# Reading an antibody interface on ribosomal protein uS17

The starting design is an antibody Fv modelled against small ribosomal subunit protein uS17 from the Patescibacteria group.

Target sequence: MKQVTPQTPAAKPPHRRFSGEVVSVSGQKTVRVKVETIKMHPKYRKQYTTRKHFAVHDEKNAAQVGNVILFEECRPLSKTKRWRLIAVVK

Starting design: VH: QVQLVESGPEMRKPGESLKISCKTSGYRFTSFWIAWVRQLPGKGLQWMGIIYPGDSDIRYHPSVQGHVTMSTDSSLTTAYLQWSSLKASDTGIYYCARNLGPSGYIGGLGSWGQGTLVTVSS VL: DIQLTQSPDSLAVSLGERATINCKSSQSLFSSSLYGDRLAWYQHKSGQPPKLLFFWTDFRYSGVSDRFSGSGSGTDFTLTIDNLQAEDVALYYCQHSGRDTSNFGQGTKLEIK

Backbone model:
């Protein structure tokens, strides 16, 4: 069933969100976060894992190595940092 | 291993003071908000307020503003809930809980104390 | 101040069936500055503290069974429990979080039919 309700400002979330494991903490309110994604190879029909790292802003120094965090896209805080921590979930 | 351990059950008469505690461990105390949530007899959960130990920012629910005081002691990694003058209607179970997010714009309450039973009888 | 109204107040569902719990807020929970709908769900069993199921509407908390799902936006939100198990008997609450205050819904009691 298609969505037929007129929606203007709330049709989509404004920012992408990911979760991942903190692999290092810089002490400059930046954590490095690993996100693993399982993909299906279309030709061989076999699962494989991709891994991507993000520099995530941790304004309150809340995260520790080994934590799993939820983070989201934000306005650039620096040339390379455009993600911010929103929750420590594990 | 995030833990929140609350002080034991309390019995009081109306008009008496009381301070209950929530000792935390396993995380950076000053980086997360602590909420207090109560359940009065026959009622659902009621959010009472939240405190940020890092700078002592406090937000009270209007229904308890002026009746309770929230505070923290960072050297003891402990949050407190305090009444200067209890009412019989304060009887209930009081939980402390840690917010998942370090900002004041709260995710969920992921880690909870076991609850403190407070009984206030006339 | 944002009020949350859950429906129904109680429901009984047969084992293996689907339970659906609704939560309606008096105002939109969407926040562009805080990036989405700030709605959480909790399970509360007697003698235990509440347990977080979802936050930000549909983000599953660690250890929560995939039989549970959260959905909705704006003012209308839903918690769904598929393949109901006996251990799912509990009270369920929605909660909103704002800058200054938060409220829980009145709760929904879930029983086995």
């Amino acid at each position: 069933m298609k969505q037929v309700t007129p929606q203007t400002p709330a049709a989509k979330p404004p920012h992408r969100r990911f979760s991942g494991e903190v692999v290092s903490v810089s002490g400059q309110k930046t954590v490095r976060v690993k996100v693993e994604t399982i993909k299906m190879h279309p030709k061989y029909r076999k699962q494989y894992t991709t891994r991507k790292h993000f520099a995530v802003h941790d304004e309150k120094n809340a995260a520790q190595v080994g934590n799993v965090i939820l983070f989201e896209e934000c306005r650039p805080l620096s040339k390379t940092k455009r993600w911010r921590l929103i929750a420590v979930v594990k | 291993q995030v833990q929140l351990v609350e002080s034991g059950p309390e019995m009081r008469k109306p008009g008496e003071s009381l301070k209950i505690s929530c000792k935390t461990s396993g995380y950076r105390f000053t980086s997360f908000w602590i909420a207090w949530v109560r359940q009065l007899p026959g009622k659902g959960l009621q959010w009472m307020g939240i405190i940020y130990p890092g700078d002592s920012d406090i937000r009270y629910h209007p229904s308890v503003q002026g009746h309770v005081t929230m505070s923290t002691d960072s050297s003891l990694t402990t949050a407190y809930l305090q009444w200067s003058s209890l009412k019989a209607s304060d009887t209930g179970i009081y939980y402390c809980a840690r917010n998942l997010g370090p900002s004041g714009y709260i995710g969920g309450l992921g880690s909870w104390g076991q609850g403190t039973l407070v009984t206030v009888s006339s | 101040d944002i009020q949350l109204t859950q429906s129904p107040d109680s429901l009984a569902v047969s084992l293996g069936e689907r339970a659906t719990i609704n939560c309606k807020s008096s105002q939109s929970l969407f926040s562009s500055s805080l990036y989405g709908d700030r709605l959480a769900w909790y399970q509360h069993k007697s003698g235990q503290p509440p347990k977080l199921l979802f936050f930000w509407t549909d983000f599953r908390y660690s250890g929560v069974s995939d039989r549970f799902s959260g959905s909705g936006s704006g003012t209308d939100f839903t918690l769904t429990i598929d393949n109901l198990q006996a251990e799912d008997v509990a009270l369920y609450y929605c909660q909103h979080s704002g800058r200054d205050t938060s409220n829980f819904g009145q709760g929904t009691k879930l029983e086995i039919k």

Heavy-chain residues carry the prefix H:, light-chain residues carry L:, and unprefixed residues belong to the target. Numbering runs sequentially along each chain, not by an antibody scheme. Every structure and every shift in binding here is computed, not measured.

The heavy chain meets the target loop from Lys60 to Ala62, and H:Leu100 forms a backbone-to-backbone hydrogen bond with Val88 on a neighboring strand. The light chain lays the aromatic rings of L:Phe55, L:Trp56, L:Phe59 and L:Tyr61 across a hydrophobic patch made of Leu70, Ile86 and Val89. Its CDR-L1 loop reaches toward Pro14 and Arg84.

## CDR-L1 and CDR-H3

What happens when L:leucine 34, which only grazes Arg17, Glu72 and Arg84, changes to lysine? The change is predicted to be neutral, and the working design, the best so far, remains the starting one. The lysine's backbone hydrogen-bonds to Arg17, but its positive charge sits near Arg84, and L:Ser33 loses its bond to that arginine. Gains and losses probably cancel.

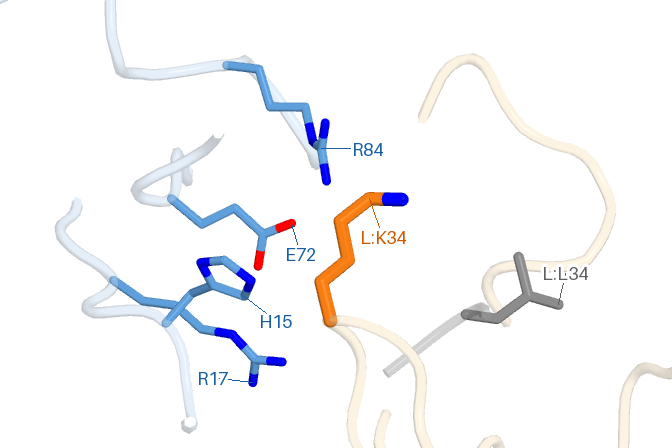
L:leucine 34 to lysine near Arg17, Glu72 and Arg84, with the old binder laid onto the new pose, the old side chain gray, the new one orange and target residues blue. The close-ups each come from a single predicted structure, whose polar contacts are dashed; the description keeps to bonds found in a majority of the models.

H:Pro102 rests against Lys60 and Leu85, so what does H:proline 102 to threonine do? Predicted binding hardly moves, and the proline stays. Threonine has the backbone NH that proline lacks, and its main chain bonds to Lys60 and to the backbone of Ile86. L:Tyr35 meanwhile lets go of Pro14 and His15, which may offset the gain.

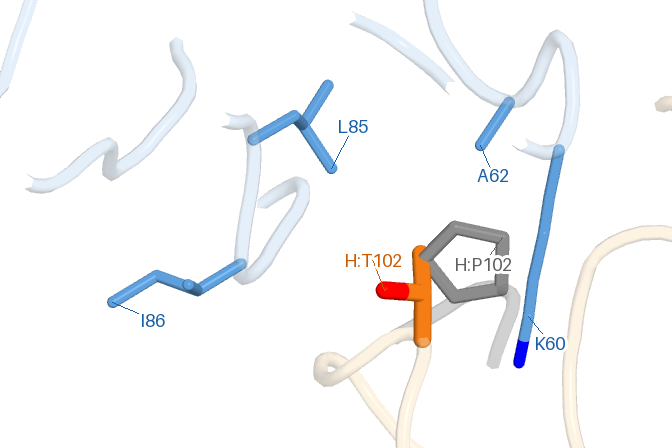
H:proline 102 to threonine, with Lys60, Ala62, Leu85 and Ile86.

## Around the Lys60 loop and the hydrophobic patch

H:Ser31 hydrogen-bonds to the Lys60 backbone and touches Ala62, while L:Ser62 leans on Lys90. How does a mutant with H:serine 31 to asparagine and L:serine 62 to arginine fare? It is predicted to weaken binding sharply, and no reliable pose emerges. Asparagine could crowd the loop and arginine could repel Lys90, but the two effects cannot be separated.

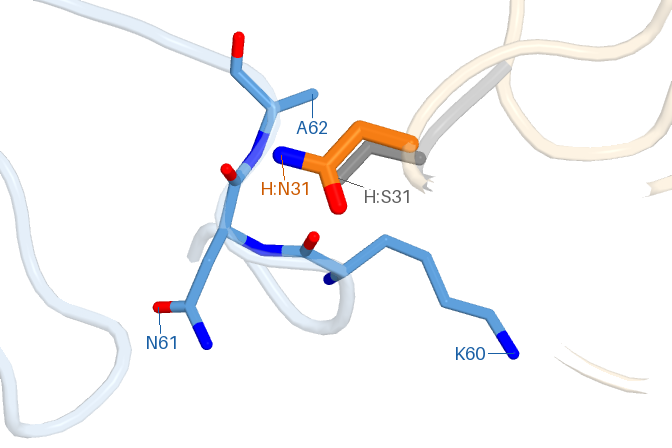
H:serine 31 to asparagine beside Lys60, Asn61 and Ala62, with the mutant laid onto the earlier design's pose.

What about moving a hydroxyl, with L:phenylalanine 55 to tyrosine and L:tyrosine 61 to phenylalanine? Both original rings contact Val89, and L:Phe55 also meets Leu70. The swap is computed to be unfavorable. The pose is too uncertain to read, though a new hydroxyl may sit poorly against nonpolar side chains.

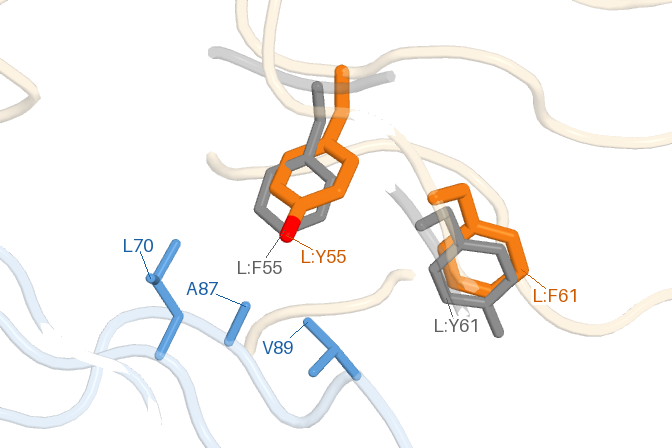
L:phenylalanine 55 to tyrosine and L:tyrosine 61 to phenylalanine, with Leu70, Ala87 and Val89.

And L:tyrosine 61 to arginine alone, replacing that ring on Val89? The modelled interface deteriorates, again without a trustworthy pose. A flexible, charged side chain is probably a poor cover for valine.

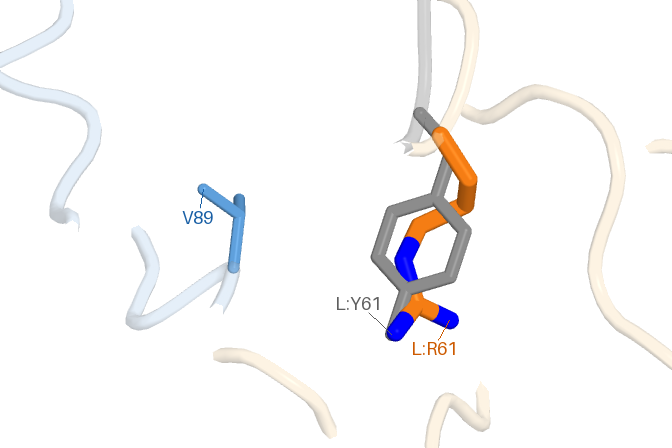
L:tyrosine 61 to arginine, near Val89.

H:Arg98 just brushes Val88, and L:Ser32 has no consistent target contact. What follows from H:arginine 98 to tyrosine with L:serine 32 to valine? The pair is predicted to be strongly deleterious, leaving the binder's placement unresolved. The sparse original contacts do not explain this, although an arginine at the base of CDR-H3 often supports the loop's shape.

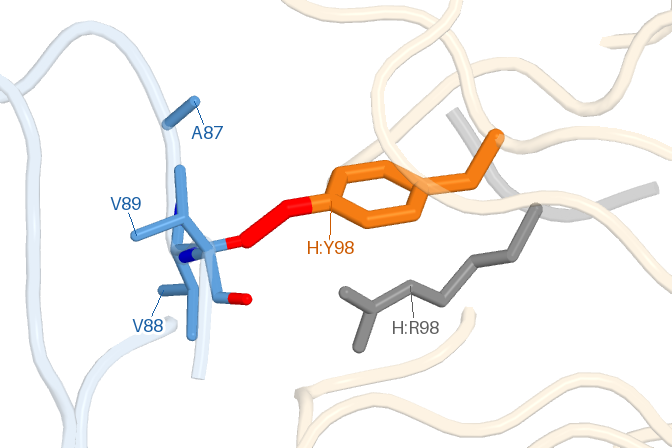
H:arginine 98 to tyrosine, with Ala87, Val88 and Val89.

How does H:serine 31 to tryptophan, at the Lys60 and Ala62 contact, combine with L:phenylalanine 59 to aspartate, at the Leu70 contact? The mutant is predicted to destabilize the complex severely and yields no dependable pose. Either bulk against the loop or a charge against leucine could be responsible. None of the changes so far is kept.

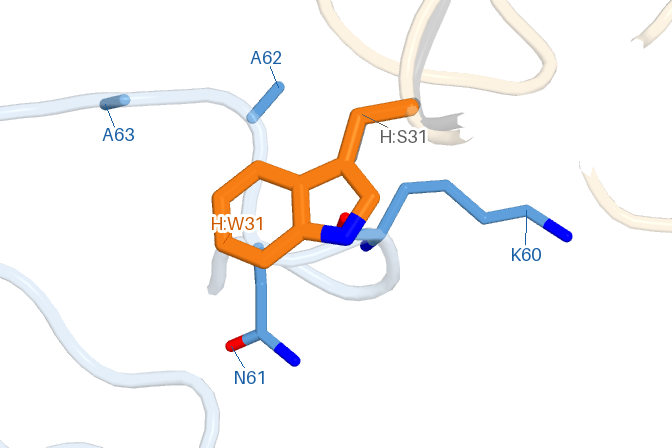
H:serine 31 to tryptophan beside Lys60, Asn61, Ala62 and Ala63, with the mutant laid onto the earlier design's pose.

## The margins of CDR-H3 and CDR-L1

H:Gly107 makes no lasting contact with the target, so what comes of H:glycine 107 to leucine? It is predicted to strengthen binding, and this mutant becomes the working design. The leucine lightly touches Ile86 and Ala87, while the bond from L:Ser33 to Arg84 disappears. Leucine may extend the nonpolar cover over the strand, or steady CDR-H3 by replacing a flexible glycine.

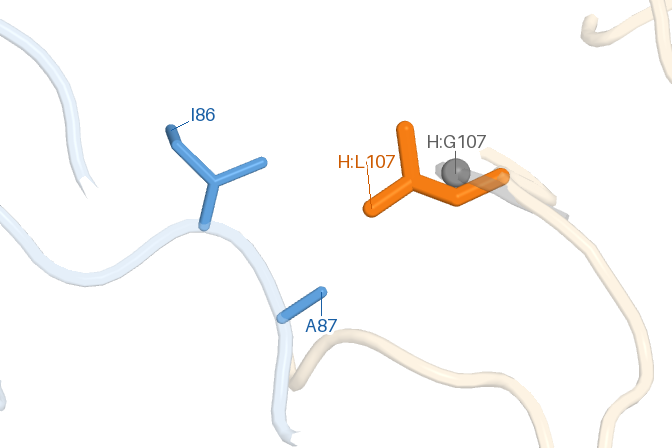
H:glycine 107 to leucine, with Ile86 and Ala87.

Neither L:Ser33 nor L:Gly36 now holds onto the target. What do L:serine 33 to arginine and L:glycine 36 to glutamate bring? The modelled interface improves, and both join the working design. L:Glu36 forms a salt bridge with Arg17, whereas L:Arg33 finds no regular partner. Charge pairing is a plausible explanation, though neither change is tested alone.

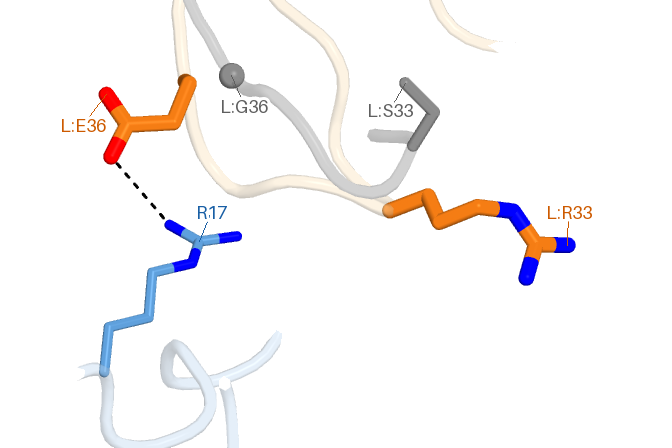
L:glycine 36 to glutamate and L:serine 33 to arginine, with Arg17.

Next door, L:Asp37 also stays clear of the target, so does L:aspartate 37 to asparagine matter? It is predicted to be neutral and is not adopted. The asparagine makes no stable contact either, suggesting that this charge contributes little.

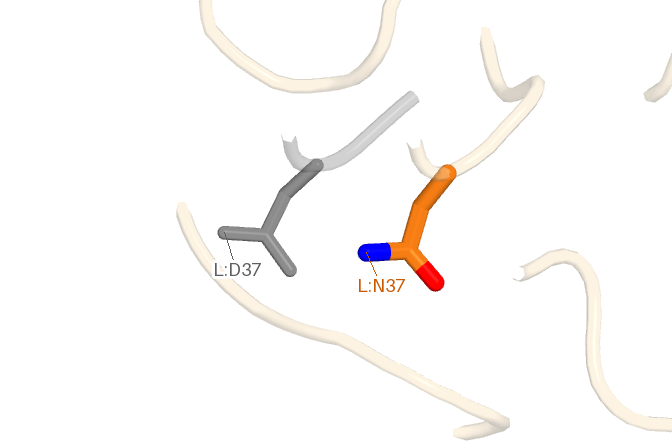
L:aspartate 37 to asparagine, with no target residue close enough to draw.

What of L:phenylalanine 30 to isoleucine, at another position without a persistent contact? This change is predicted to weaken binding, so the phenylalanine remains. Isoleucine does not engage the target either, and the contacts leave the loss unexplained. The ring may help shape CDR-L1.

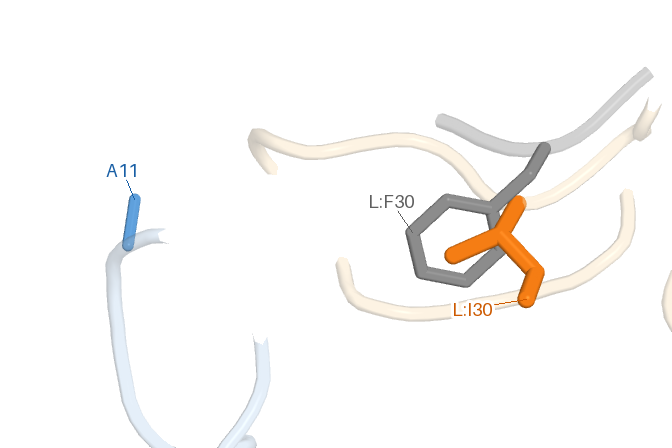
L:phenylalanine 30 to isoleucine, near Ala11.

## The Ala62 pocket and the flanking loops

H:Ser31 still bonds to Lys60 and touches Ala62, and H:Pro102 now contacts Lys60, Ala62 and Leu85. What happens with H:serine 31 to alanine plus H:proline 102 to threonine? The pair is predicted to be beneficial, and both enter the working design.

H:Ala31 gives up the hydrogen bond but stays against Ala62. H:Thr102 contacts Ala62 and Leu85 and pairs its backbone with that of Ile86. Nearby, H:Tyr105 gains hydrogen bonds to Glu72 and Arg84, and H:Leu100 reaches Val89, so CDR-H3 seems to seat more closely along the strand. Threonine alone was neutral in the starting design, so the gain may depend on the alanine, the intervening changes, or both.

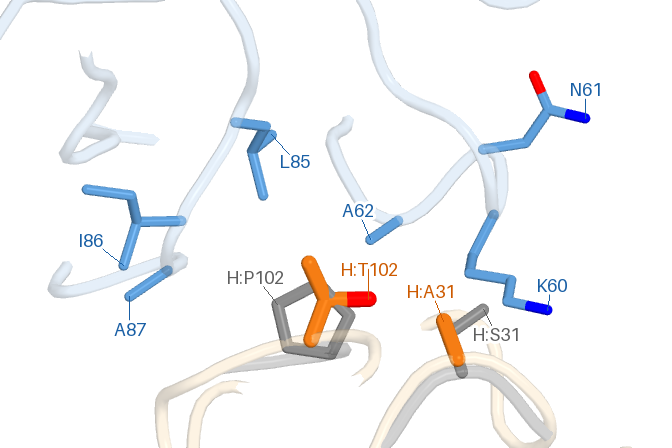
H:proline 102 to threonine and H:serine 31 to alanine, with Lys60, Ala62, Leu85 and Ile86.

Does it matter if L:aspartate 37 to asparagine comes with L:arginine 38 to aspartate, when neither original residue engages the target? Predicted binding is essentially unchanged, and the working design stands. Both new side chains also stay out of the interface, which probably explains the tolerance.

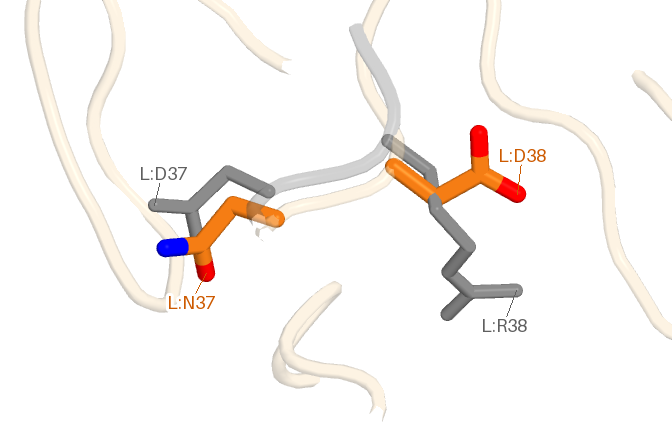
L:aspartate 37 to asparagine and L:arginine 38 to aspartate, with no target residue near enough to draw.

H:Phe32 lies against Ala62 and Val88, while H:Leu100 bonds to the Val88 backbone and touches Val89. How do H:phenylalanine 32 to isoleucine and H:leucine 100 to aspartate fare? They are computed to be highly unfavorable and are dropped. Isoleucine keeps the same partners and aspartate keeps the backbone bond, but the binder shifts. L:Phe55 leaves Val89, and L:Trp56 and L:Phe59 leave Leu70. A charge among valines, a smaller side chain at H:32, or both may drive a move that new peripheral contacts do not make up for.

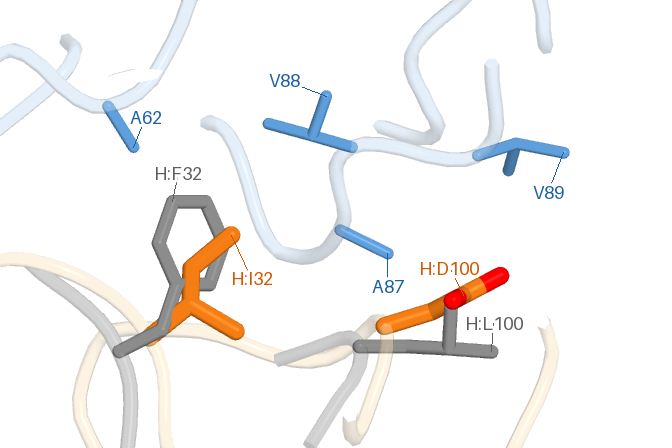
H:leucine 100 to aspartate and H:phenylalanine 32 to isoleucine, with Ala62, Ala87, Val88 and Val89.

H:Ser103 skims Lys60, and L:Glu36 pairs with Arg17. What results from H:serine 103 to tryptophan with L:glutamate 36 to aspartate? The mutant is predicted to destabilize the complex and is set aside. Tryptophan still only skims Lys60, and aspartate retains the salt bridge, but L:Tyr61 loses Val89. The added bulk or the shorter acid may nudge the light chain off its seat.

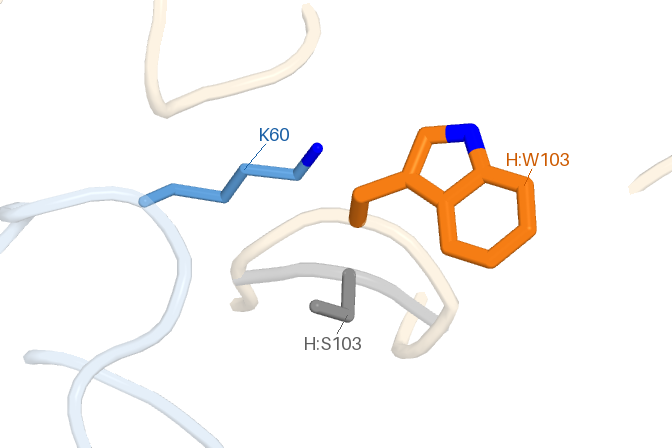
H:serine 103 to tryptophan, near Lys60.

## The whole interface

The best design overall combines H:Ala31, H:Thr102, H:Leu107, L:Arg33 and L:Glu36. It is predicted to bind much more strongly than the starting design, with moderate confidence in the modelled interface.

Final design: VH: QVQLVESGPEMRKPGESLKISCKTSGYRFTAFWIAWVRQLPGKGLQWMGIIYPGDSDIRYHPSVQGHVTMSTDSSLTTAYLQWSSLKASDTGIYYCARNLGTSGYILGLGSWGQGTLVTVSS VL: DIQLTQSPDSLAVSLGERATINCKSSQSLFSSRLYEDRLAWYQHKSGQPPKLLFFWTDFRYSGVSDRFSGSGSGTDFTLTIDNLQAEDVALYYCQHSGRDTSNFGQGTKLEIK

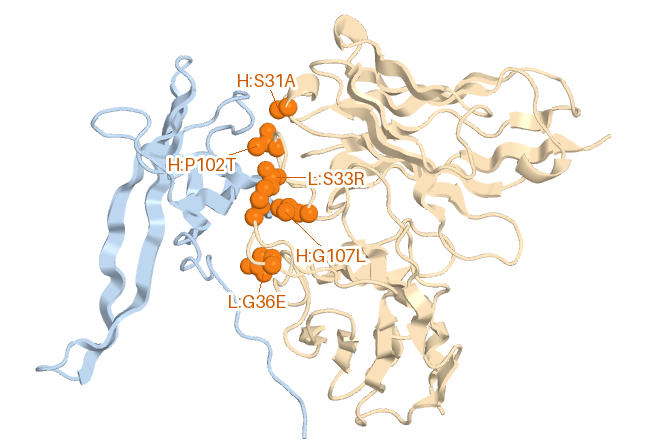
The whole final complex, with the target pale blue, the binder pale orange and side chains that differ from the start as orange spheres.

The predictions favor a hydrophobic center, with aromatic rings at L:55, L:56, L:59 and L:61 covering Leu70, Ile86 and Val89, and H:Phe32 against Ala62 and Val88. Alongside it, they favor CDR-H3 pairing with the target's strand through the backbones of H:Leu100 and H:Thr102, with leucine rather than glycine at H:107.

At the edges, the favored design has a small residue at H:31, glutamate at L:36 facing Arg17, and H:Tyr105 bonding to Glu72 and Arg84. L:37 and L:38 appear tolerant.

The predictions argue against charges on the hydrophobic center, larger side chains beside the Lys60 loop, and casual replacement of L:Phe30 or H:Arg98, which touch little but may support their loops. Most of these cautions come from paired changes, so the blame on any one residue remains tentative.